Side-chain changes in an antibody against a YbhB/YbcL family protein

An aspartate on a target loop sits between the antibody's heavy chain (HC) and light chain (LC), held by a tyrosine from the first and an asparagine and a lysine from the second. It belongs to a YbhB/YbcL family Raf kinase inhibitor-like protein from Lactobacillales, and the binder is an antibody Fv.

Target sequence: MQLTSTGIHNGYFDDIYGGYSDALNEIGMPTYSIPFIIEQAPADTVTYAAIFYDLDAYEVTKGFPWIHWTLANLKATTVLANSSQQSPAFVQGVNTWHSPMTDNQAAEASACYGGMTPPNRDHTYTLTVFALDCSLDLEDGFYLNQLTTAMKGHILDKAVLEAKYRQFKH

Starting Fv: VH: EVQLVQSGAEVKKPGSSVKVSCKASGGTLSYVYISWVRQAPGQGLEWMGVIVPYLRIINYAQKFQGRVTITADESTSTAYMELSSLRSEDTAVYYCARTDGAQSQGPSWGQGTLVTVSS VL: NFMLTQPHSVSESPGKTVTISCTRSSGIIELANVQWYQQRPGSAPTTVIYEDDKRPSGVPDRFSGSIDSSSNSASLTISGLKTEDEADYYCQSGIGYLFIKVFGGGTKLTVL

Backbone model:
């Protein structure tokens, strides 16, 4: 299984997918989600799940990665830009803006793609997509641990895509 | 039970700058941010800006953009607000407010610092 | 950018109940946390409600906060009014991702 994205140029996600975007939700979060294409998935794949995250955030959070997007029950292999905000058929979990680190933003405002805003330097962001043999019993607003628990025993394959986003000073 | 202690009252001339400090004691939690709020005599609360040290976020109210600088020293648990090019309408009590999302208690307020700008 | 509108003043007798409103001019009020602050004359503000409806330790349960989606407003309700509740009350909302805060104009509560 392989992942590609039309949103990546010269190893960097385009500015629109992070803090330099004008596409903001009601709490001011950039929400214009990254596009990606899944190829060569196992023939018995029923759904996909994905986790989009930043391990370099450890440098500023003092021990925690930043979860930018989680999704489940995706059936399409082409995910268009801004799909997070287009009433998608897949379900979305809360991102790290729903946490004590971020003043406990409302789960409804955070159950979406949260844009990339690396504050100290360019960060590397990781998209991991899982091909699953079933649909998962999850609803919008799920937590990352609920996703990982639901996937146990159902993962047929996975693929990883990495690119940088340029430093964003607020 | 975090206590915020601000620096003492100041009298300033127009065109000068003031730097107010806000020191936290009794708090040890990791995810703390500091807002600065002022109150002119007989007026309401006015937000000036915020610093979120662990996320490296600093934001200022549009009204103060270019005149205010907010900084923090995590090693001393102290935040600072500097306001430059002072005018008589900057006469106010300046408050710091500290928020720790992990404690789930909402903002704690400093005692306030009176800054008087007079010629 | 949005505004929070509060009544300028409210008054009520001891033992009664008062509700102070806070209406948000744009955006959806329940998507951002609302705080309420009490300020007695000559004193710093103190938090009486945070995250819409939560009370800090030491705040009596006669203080309550609520959100009304249909009017895009928050409310502070004080039951069993005491003379010590006489103060200015401010609501606060904001743009959470940016940690931007917006204050209401304040409400003077008189307890007669």
């Amino acid at each position: 299984m392989q992942l590609t994205s039309t949103g990546i140029h010269n190893g960097y996600f385009d500015d629109i997918y992070g803090g330099y975007s004008d596409a903001l939700n009601e709490i001011g979060m950039p929400t214009y989600s990254i596009p990606f294409i899944i190829e060569q998935a196992p023939a018995d794949t029923v759904t996909y799940a994905a986790i989009f995250y930043d391990l370099d955030a450890y440098e500023v959070t003092k021990g925690f990665p930043w979860i930018h997007w989680t999704l489940a029950n995706l059936k399409a292999t082409t995910v268009l830009a801004n799909s997070s905000q287009q009433s998608p058929a897949f379900v979305q979990g809360v991102n790290t803006w729903h946490s004590p680190m971020t003043d406990n933003q409302a789960a409804e405002a955070s159950a979406c793609y949260g844009g990339m805003t690396p504050p100290n330097r360019d960060h590397t962001y990781t998209l991991t997509v899982f091909a699953l043999d079933c649909s998962l019993d999850l609803e919008d607003g799920f937590y990352l641990n609920q996703l990982t628990t639901a996937m146990k025993g159902h993962i047929l394959d996975k693929a990883v895509l990495e690119a940088k986003y340029r430093q964003f000073k607020h | 039970e975090v206590q915020l202690v601000q620096s003492g009252a100041e009298v300033k001339k127009p065109g000068s700058s003031v730097k107010v400090s806000c020191k936290a004691s009794g708090g040890t939690l990791s995810y703390v941010y500091i807002s600065w709020v002022r109150q002119a005599p007989g007026q309401g609360l006015e937000w000036m800006g915020v610093i979120v040290p662990y996320l490296r976020i600093i934001n200022y109210a549009q009204k103060f953009q270019g005149r205010v600088t907010i900084t923090a020293d995590e090693s001393t648990s102290t935040a600072y607000m500097e306001l430059s090019s002072l005018r008589s309408e900057d006469t106010a009590v300046y408050y710091c407010a500290r928020t720790d999302g992990a404690q789930s208690q909402g903002p704690s307020w400093g005692q306030g610092t009176l800054v008087t700008v007079s010629s | 950018n949005f505004m929070l509108t509060q009544p300028h003043s409210v008054s009520e007798s001891p033992g009664k109940t008062v509700t102070i409103s806070c209406t948000r001019s744009s955006g959806i009020i329940e998507l951002a946390n609302v705080q309420w602050y009490q300020q007695r004359p000559g004193s710093a503000p103190t938090t009486v409600i945070y995250e819409d409806d939560k009370r800090p330790s030491g705040v009596p349960d006669r203080f309550s906060g609520s959100i009304d989606s249909s009017s895009n407003s928050a409310s502070l309700t004080i039951s069993g009014l005491k003379t010590e509740d006489e103060a200015d009350y401010y609501c606060q909302s904001g743009i959470g991702y940016l940690f931007i805060k917006v204050f209401g104009g304040g409400t003077k509560l008189t307890v007669l």

The aspartate is D103. Binder residues carry HC or LC, residues without a prefix are the target's, and numbering runs sequentially along each chain, not by an antibody scheme. Each design is made from, and compared with, the best one so far, called the template. Every structure and outcome here comes from computation, not from an assay.

1. Should HC G101->L be a cause for worry or for hope? Worry: binding is predicted to worsen sharply. The glycine, in CDR-H3, hydrogen bonds through its backbone to N104. With leucine the complex cannot be placed reliably, so there are no new contacts to read. Perhaps the loop, as it sits in this template, cannot easily take a larger side chain.

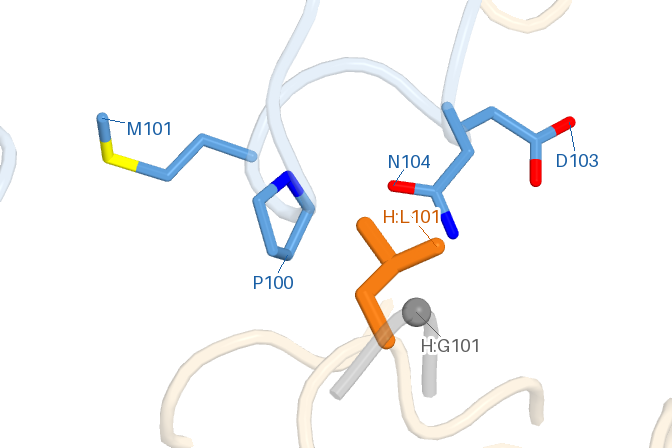
HC G101->L, with the old side chain in gray, the new one in orange, and target residues P100, M101, D103 and N104 in blue. Throughout, dashed lines are the polar contacts of just the one model drawn; the text goes by what most predictions agree on, which may be fewer bonds.

2. Would the HC Y31->N design outcompete the template for the target? No, it is predicted to lose by a wide margin. This CDR-H1 tyrosine hydrogen bonds to the backbone of T61 and lies against F64 and M101. The new design has no dependable pose. Asparagine can form hydrogen bonds, but it probably lacks the reach and nonpolar surface this patch calls for.

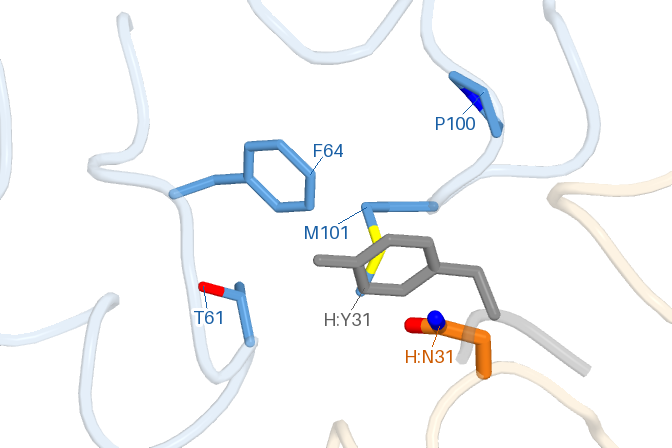
HC Y31->N beside target residues T61, F64, P100 and M101.

3. Does the LC G96->Y design show enhanced affinity over the template? No, its computed affinity is greatly diminished. The glycine, in CDR-L3, only grazes I27 and Q105, and with tyrosine the binding arrangement becomes uncertain. A plausible reading is that the gap between these target loops is too narrow for a ring.

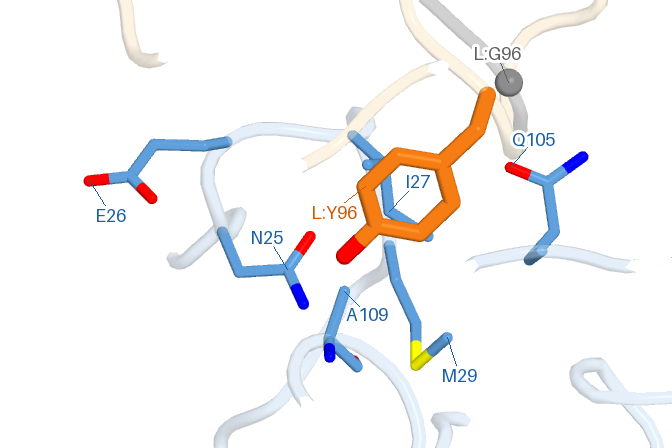
LC G96->Y laid onto the template's pose, near target residues E26, I27, M29 and Q105.

4. Is the HC A102->L design worth synthesizing for tighter binding? Likely so, as it is predicted to bind better. The CDR-H3 alanine brushes P100, and leucine brushes both P100 and M101. A longer nonpolar side chain may cover more of this hydrophobic pair, though such light contacts explain the gain only in part. This design becomes the template.

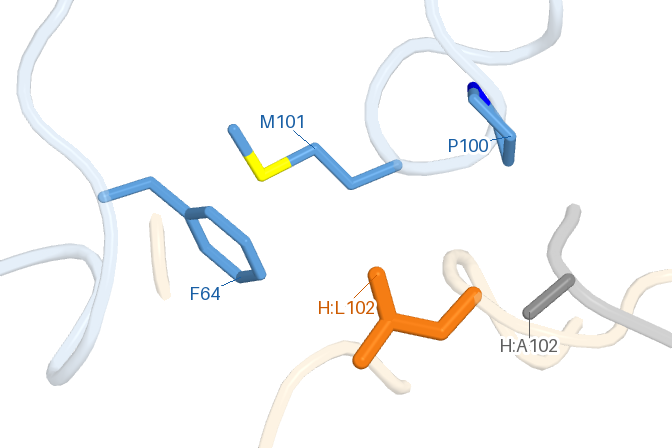
HC A102->L with target residues F64, P100 and M101.

5. Does HC Y31->R do anything to binding? Yes, it greatly weakens predicted binding. In this template the tyrosine rests on T61, F64 and M101 and keeps its hydrogen bond to the T61 backbone. Arginine yields no trustworthy pose. It has the length asparagine lacks, which suggests that reach is not enough and that the patch prefers a flat, uncharged ring.

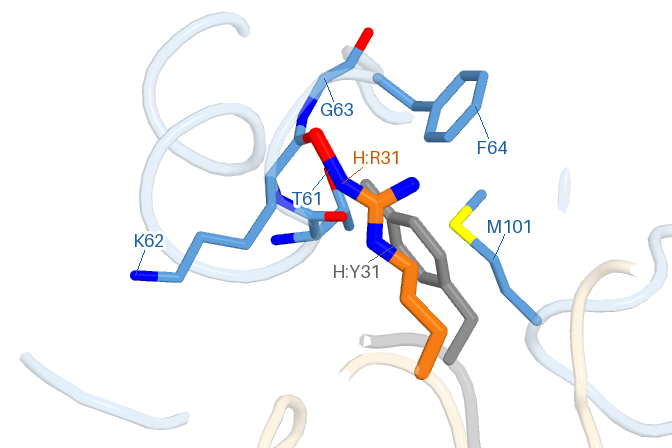
HC Y31->R among target residues T61, K62, F64 and M101.

6. Is LC L31->Y a change to fear or to welcome? One to fear, with binding expected to be far worse. The CDR-L1 leucine leans on E26, whereas the tyrosine design settles into no clear position on the target. The longer, more rigid side chain may not fit where leucine does.

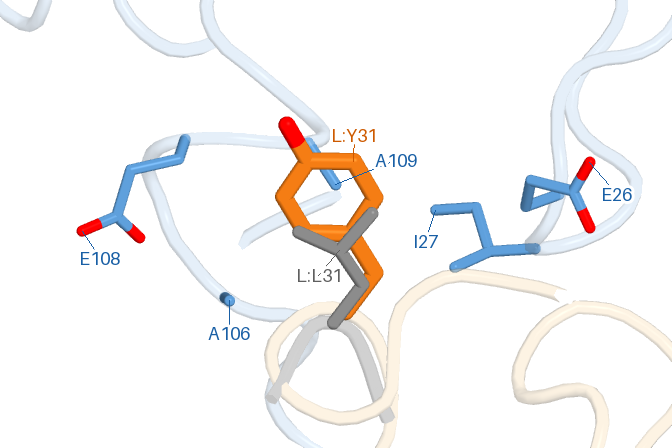
LC L31->Y near target residues E26, I27, E108 and A109.

7. Would HC G101->I beat the template in a contest for the target? No, it is expected to lose heavily. Here the glycine makes a backbone-to-backbone hydrogen bond with M101, and the isoleucine complex is too uncertain to interpret. Isoleucine branches close to the main chain and may disturb the shape CDR-H3 adopts in this template.

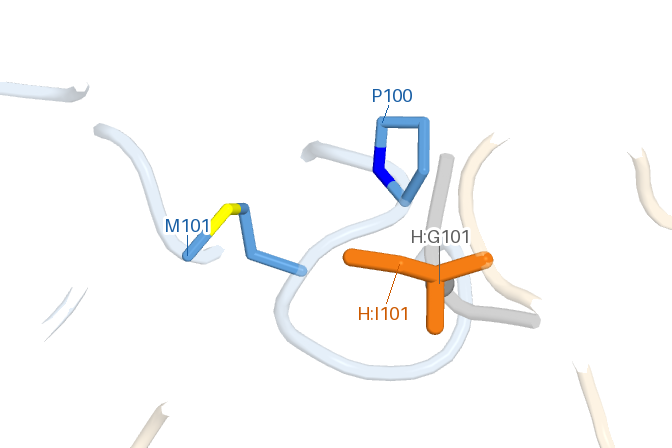
HC G101->I next to target residues P100 and M101.

8. Does HC T99->N raise affinity above the template's? No, the predicted affinities are comparable. Threonine and asparagine alike make only glancing contact with D103 from this CDR-H3 position. Both are small and polar, and neither appears to add much to the hold on the aspartate. The template keeps its threonine.

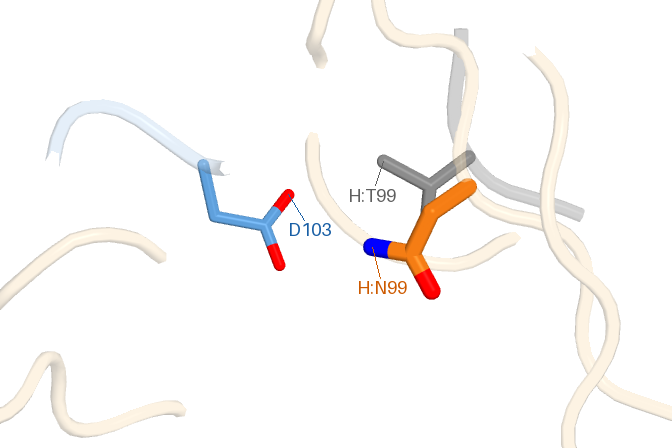
HC T99->N and target residue D103.

9. Is LC G96->S worth making if the goal is a tighter binder? Probably not, since modelled binding is about unchanged. Where glycine skims I27 and Q105, serine sits against both and makes a backbone hydrogen bond to Q105, while LC L31 gains contact with I27. However, LC Y97 loses its hydrogen bond to T117 and LC F99 comes away from W97. The gains and losses may cancel. A small side chain seems to fit where tyrosine does not, but the change is not kept.

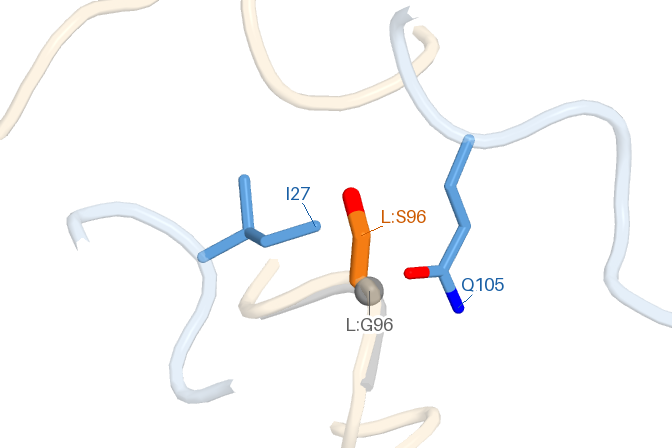
LC G96->S with target residues I27 and Q105.

10. Does LC I28->R have any effect on binding? Yes, it strengthens predicted binding by a large margin. The CDR-L1 isoleucine offers only a nonpolar surface to the acidic E26. Arginine forms salt bridges with E26, on a loop, and E108, on a helix. Matching these charges apparently outweighs losing the contact of HC Y54 with M101 and the hydrogen bond from LC Y97 to T117. The change joins HC A102->L in the template.

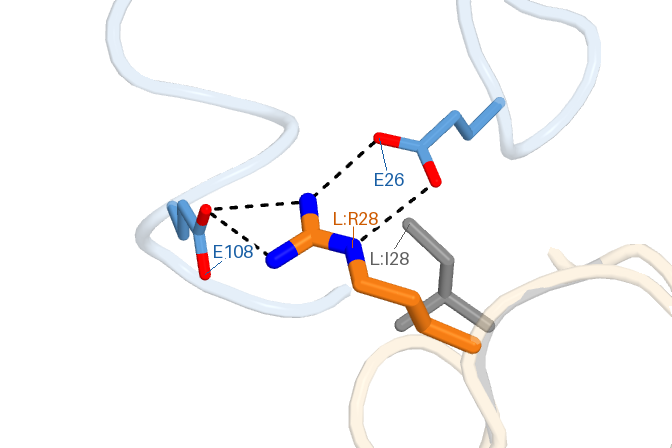
LC I28->R with target residues E26 and E108.

11. Should a designer be wary of LC L31->F, or at ease with it? Wary, because predicted binding falls steeply. Leucine now lies against E26 and E108, and phenylalanine keeps both and adds A109. Elsewhere, HC Y31 gains a hydrogen bond to the K62 backbone and HC Y54 returns to M101. These added contacts do not explain the loss. Since tyrosine also fares badly here, the position seems ill suited to aromatic rings.

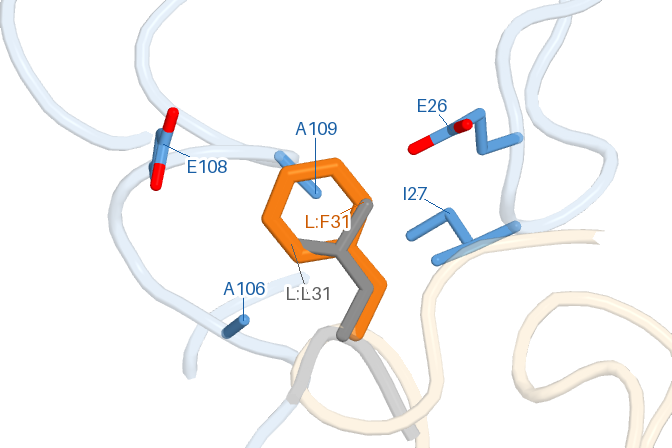
LC L31->F near target residues E26, A106, E108 and A109.

12. Would HC Y31->N, made on the present template, outcompete it? No, it is predicted to bind worse, though the drop is smaller than in design 2. Tyrosine's hydrogen bond to the T61 backbone and its packing against T61, F64 and M101 all disappear, and asparagine finds no lasting contact of its own. LC F99 also parts from W97. This supports the idea that asparagine is too short for the patch.

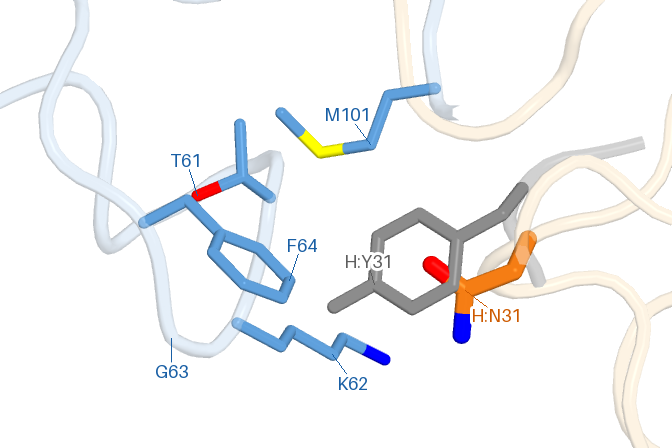
HC Y31->N among target residues T61, K62, F64 and M101.

13. Does HC G101->L, made on the present template, enhance affinity? Yes, computed affinity is enhanced. Glycine is by now only in faint contact with P100 and M101, while leucine presses against M101 and D103. HC Y54 also gains contact with T61, and LC F99 with D103. The same change fares very badly in design 1, so HC A102->L, LC I28->R or both presumably settle the interface in a way that accommodates it. The leucine is carried into the template.

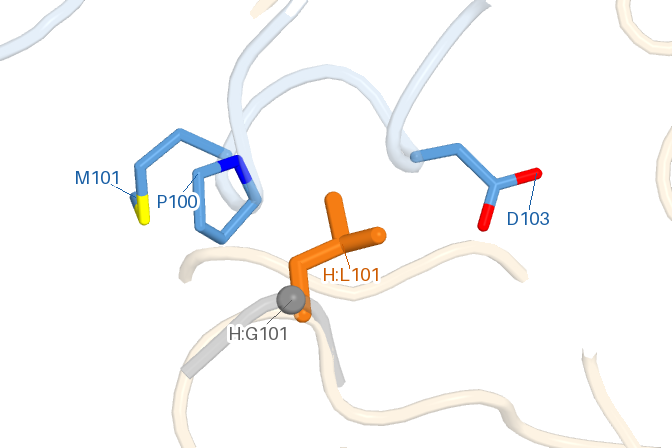
HC G101->L beside target residues P100, M101 and D103.

14. Would LC Y97->L repay synthesis in a search for tighter binding? No, it is expected to bind far worse. This CDR-L3 tyrosine spreads over I27, G28, M29, P30 and W97. Leucine keeps the backbone hydrogen bond with I27 and most of the packing, but it loses P30 and trades a backbone hydrogen bond to Q105 for simple contact. HC L55 and LC F99 both leave W97, and HC Y54 shifts from T61 to M101. The broad ring may therefore support the fit around W97 as well as its own contacts.

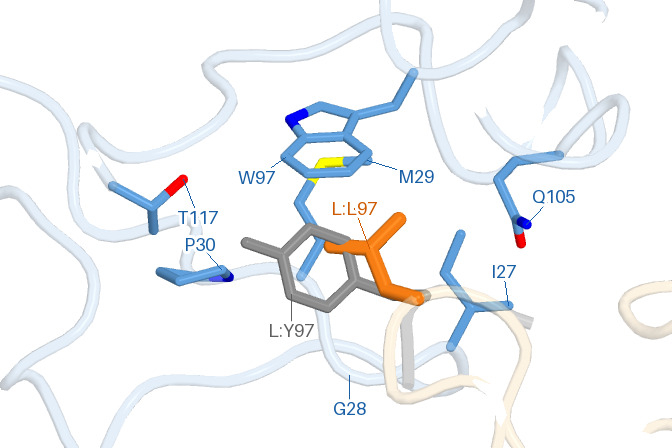
LC Y97->L with target residues I27 to P30, W97, Q105 and T117.

15. Does HC L101->M alter binding at all? Not really, the prediction is neutral. Methionine keeps leucine's contacts with M101 and D103 and adds T102. HC L102 settles onto P100, while LC Y97 loses its backbone hydrogen bond to Q105. Either of these similarly sized nonpolar side chains seems to serve in this setting, and the template retains leucine.

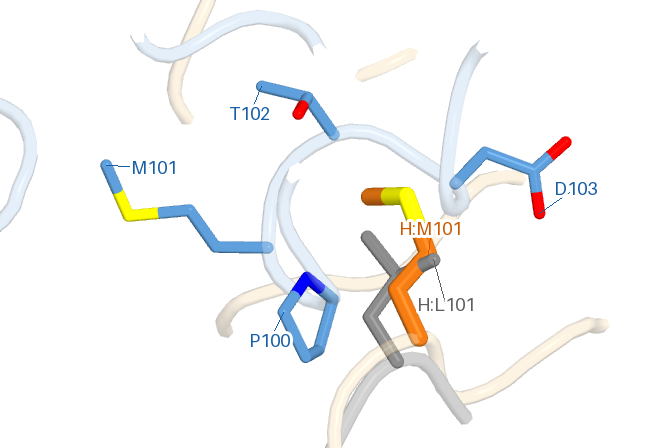
HC L101->M alongside target residues P100, M101, T102 and D103.

16. Is LC R28->Y grounds for concern or for optimism? Concern, as binding is predicted to deteriorate greatly. Tyrosine rests on E26 but cannot replace arginine's salt bridges with E26 and E108. HC L55 also loses W97, LC E51 loses its hydrogen bond to N104, and HC Y54 moves from T61 to M101. With isoleucine and tyrosine both well behind arginine, positive charge probably matters more here than bulk.

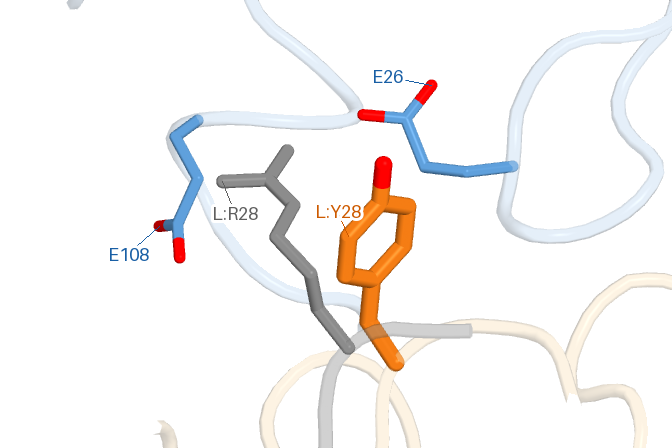
LC R28->Y with target residues E26 and E108.

The best overall is design 13, which combines HC G101->L + HC A102->L + LC I28->R. It is predicted to bind far better than the starting Fv, and its interface is modelled with confidence.

Final Fv: VH: EVQLVQSGAEVKKPGSSVKVSCKASGGTLSYVYISWVRQAPGQGLEWMGVIVPYLRIINYAQKFQGRVTITADESTSTAYMELSSLRSEDTAVYYCARTDLLQSQGPSWGQGTLVTVSS VL: NFMLTQPHSVSESPGKTVTISCTRSSGRIELANVQWYQQRPGSAPTTVIYEDDKRPSGVPDRFSGSIDSSSNSASLTISGLKTEDEADYYCQSGIGYLFIKVFGGGTKLTVL

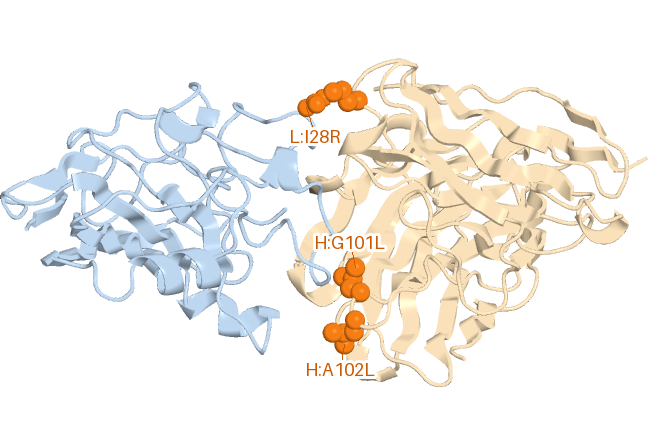
The whole final complex, with the target in pale blue, the binder in pale orange, and the side chains that differ from the start as orange spheres.

The predictions favor a binder that meets the acidic pair E26 and E108 with a positive charge, supplied by LC R28. They also favor keeping the tyrosines that cover nonpolar patches: HC Y31 at T61 and M101, and LC Y97 across I27 to P30 and W97. Around D103, the final model retains hydrogen bonds from HC Y33 and LC N33 and a salt bridge from LC K101, although no design tests these residues.

Against M101, the predictions favor leucine at HC 102 and leucine or methionine at HC 101. The latter preference depends on context, appearing only with HC L102 and LC R28 in place, so a change that loses on one template can merit another try on a later one. LC 96 does best small, as glycine or serine, and threonine and asparagine serve about equally at HC 99. The changes to avoid, on these predictions, are aromatic rings at LC 31, tyrosine at LC 96, asparagine or arginine at HC 31, leucine at LC 97, and loss of the charge at LC 28.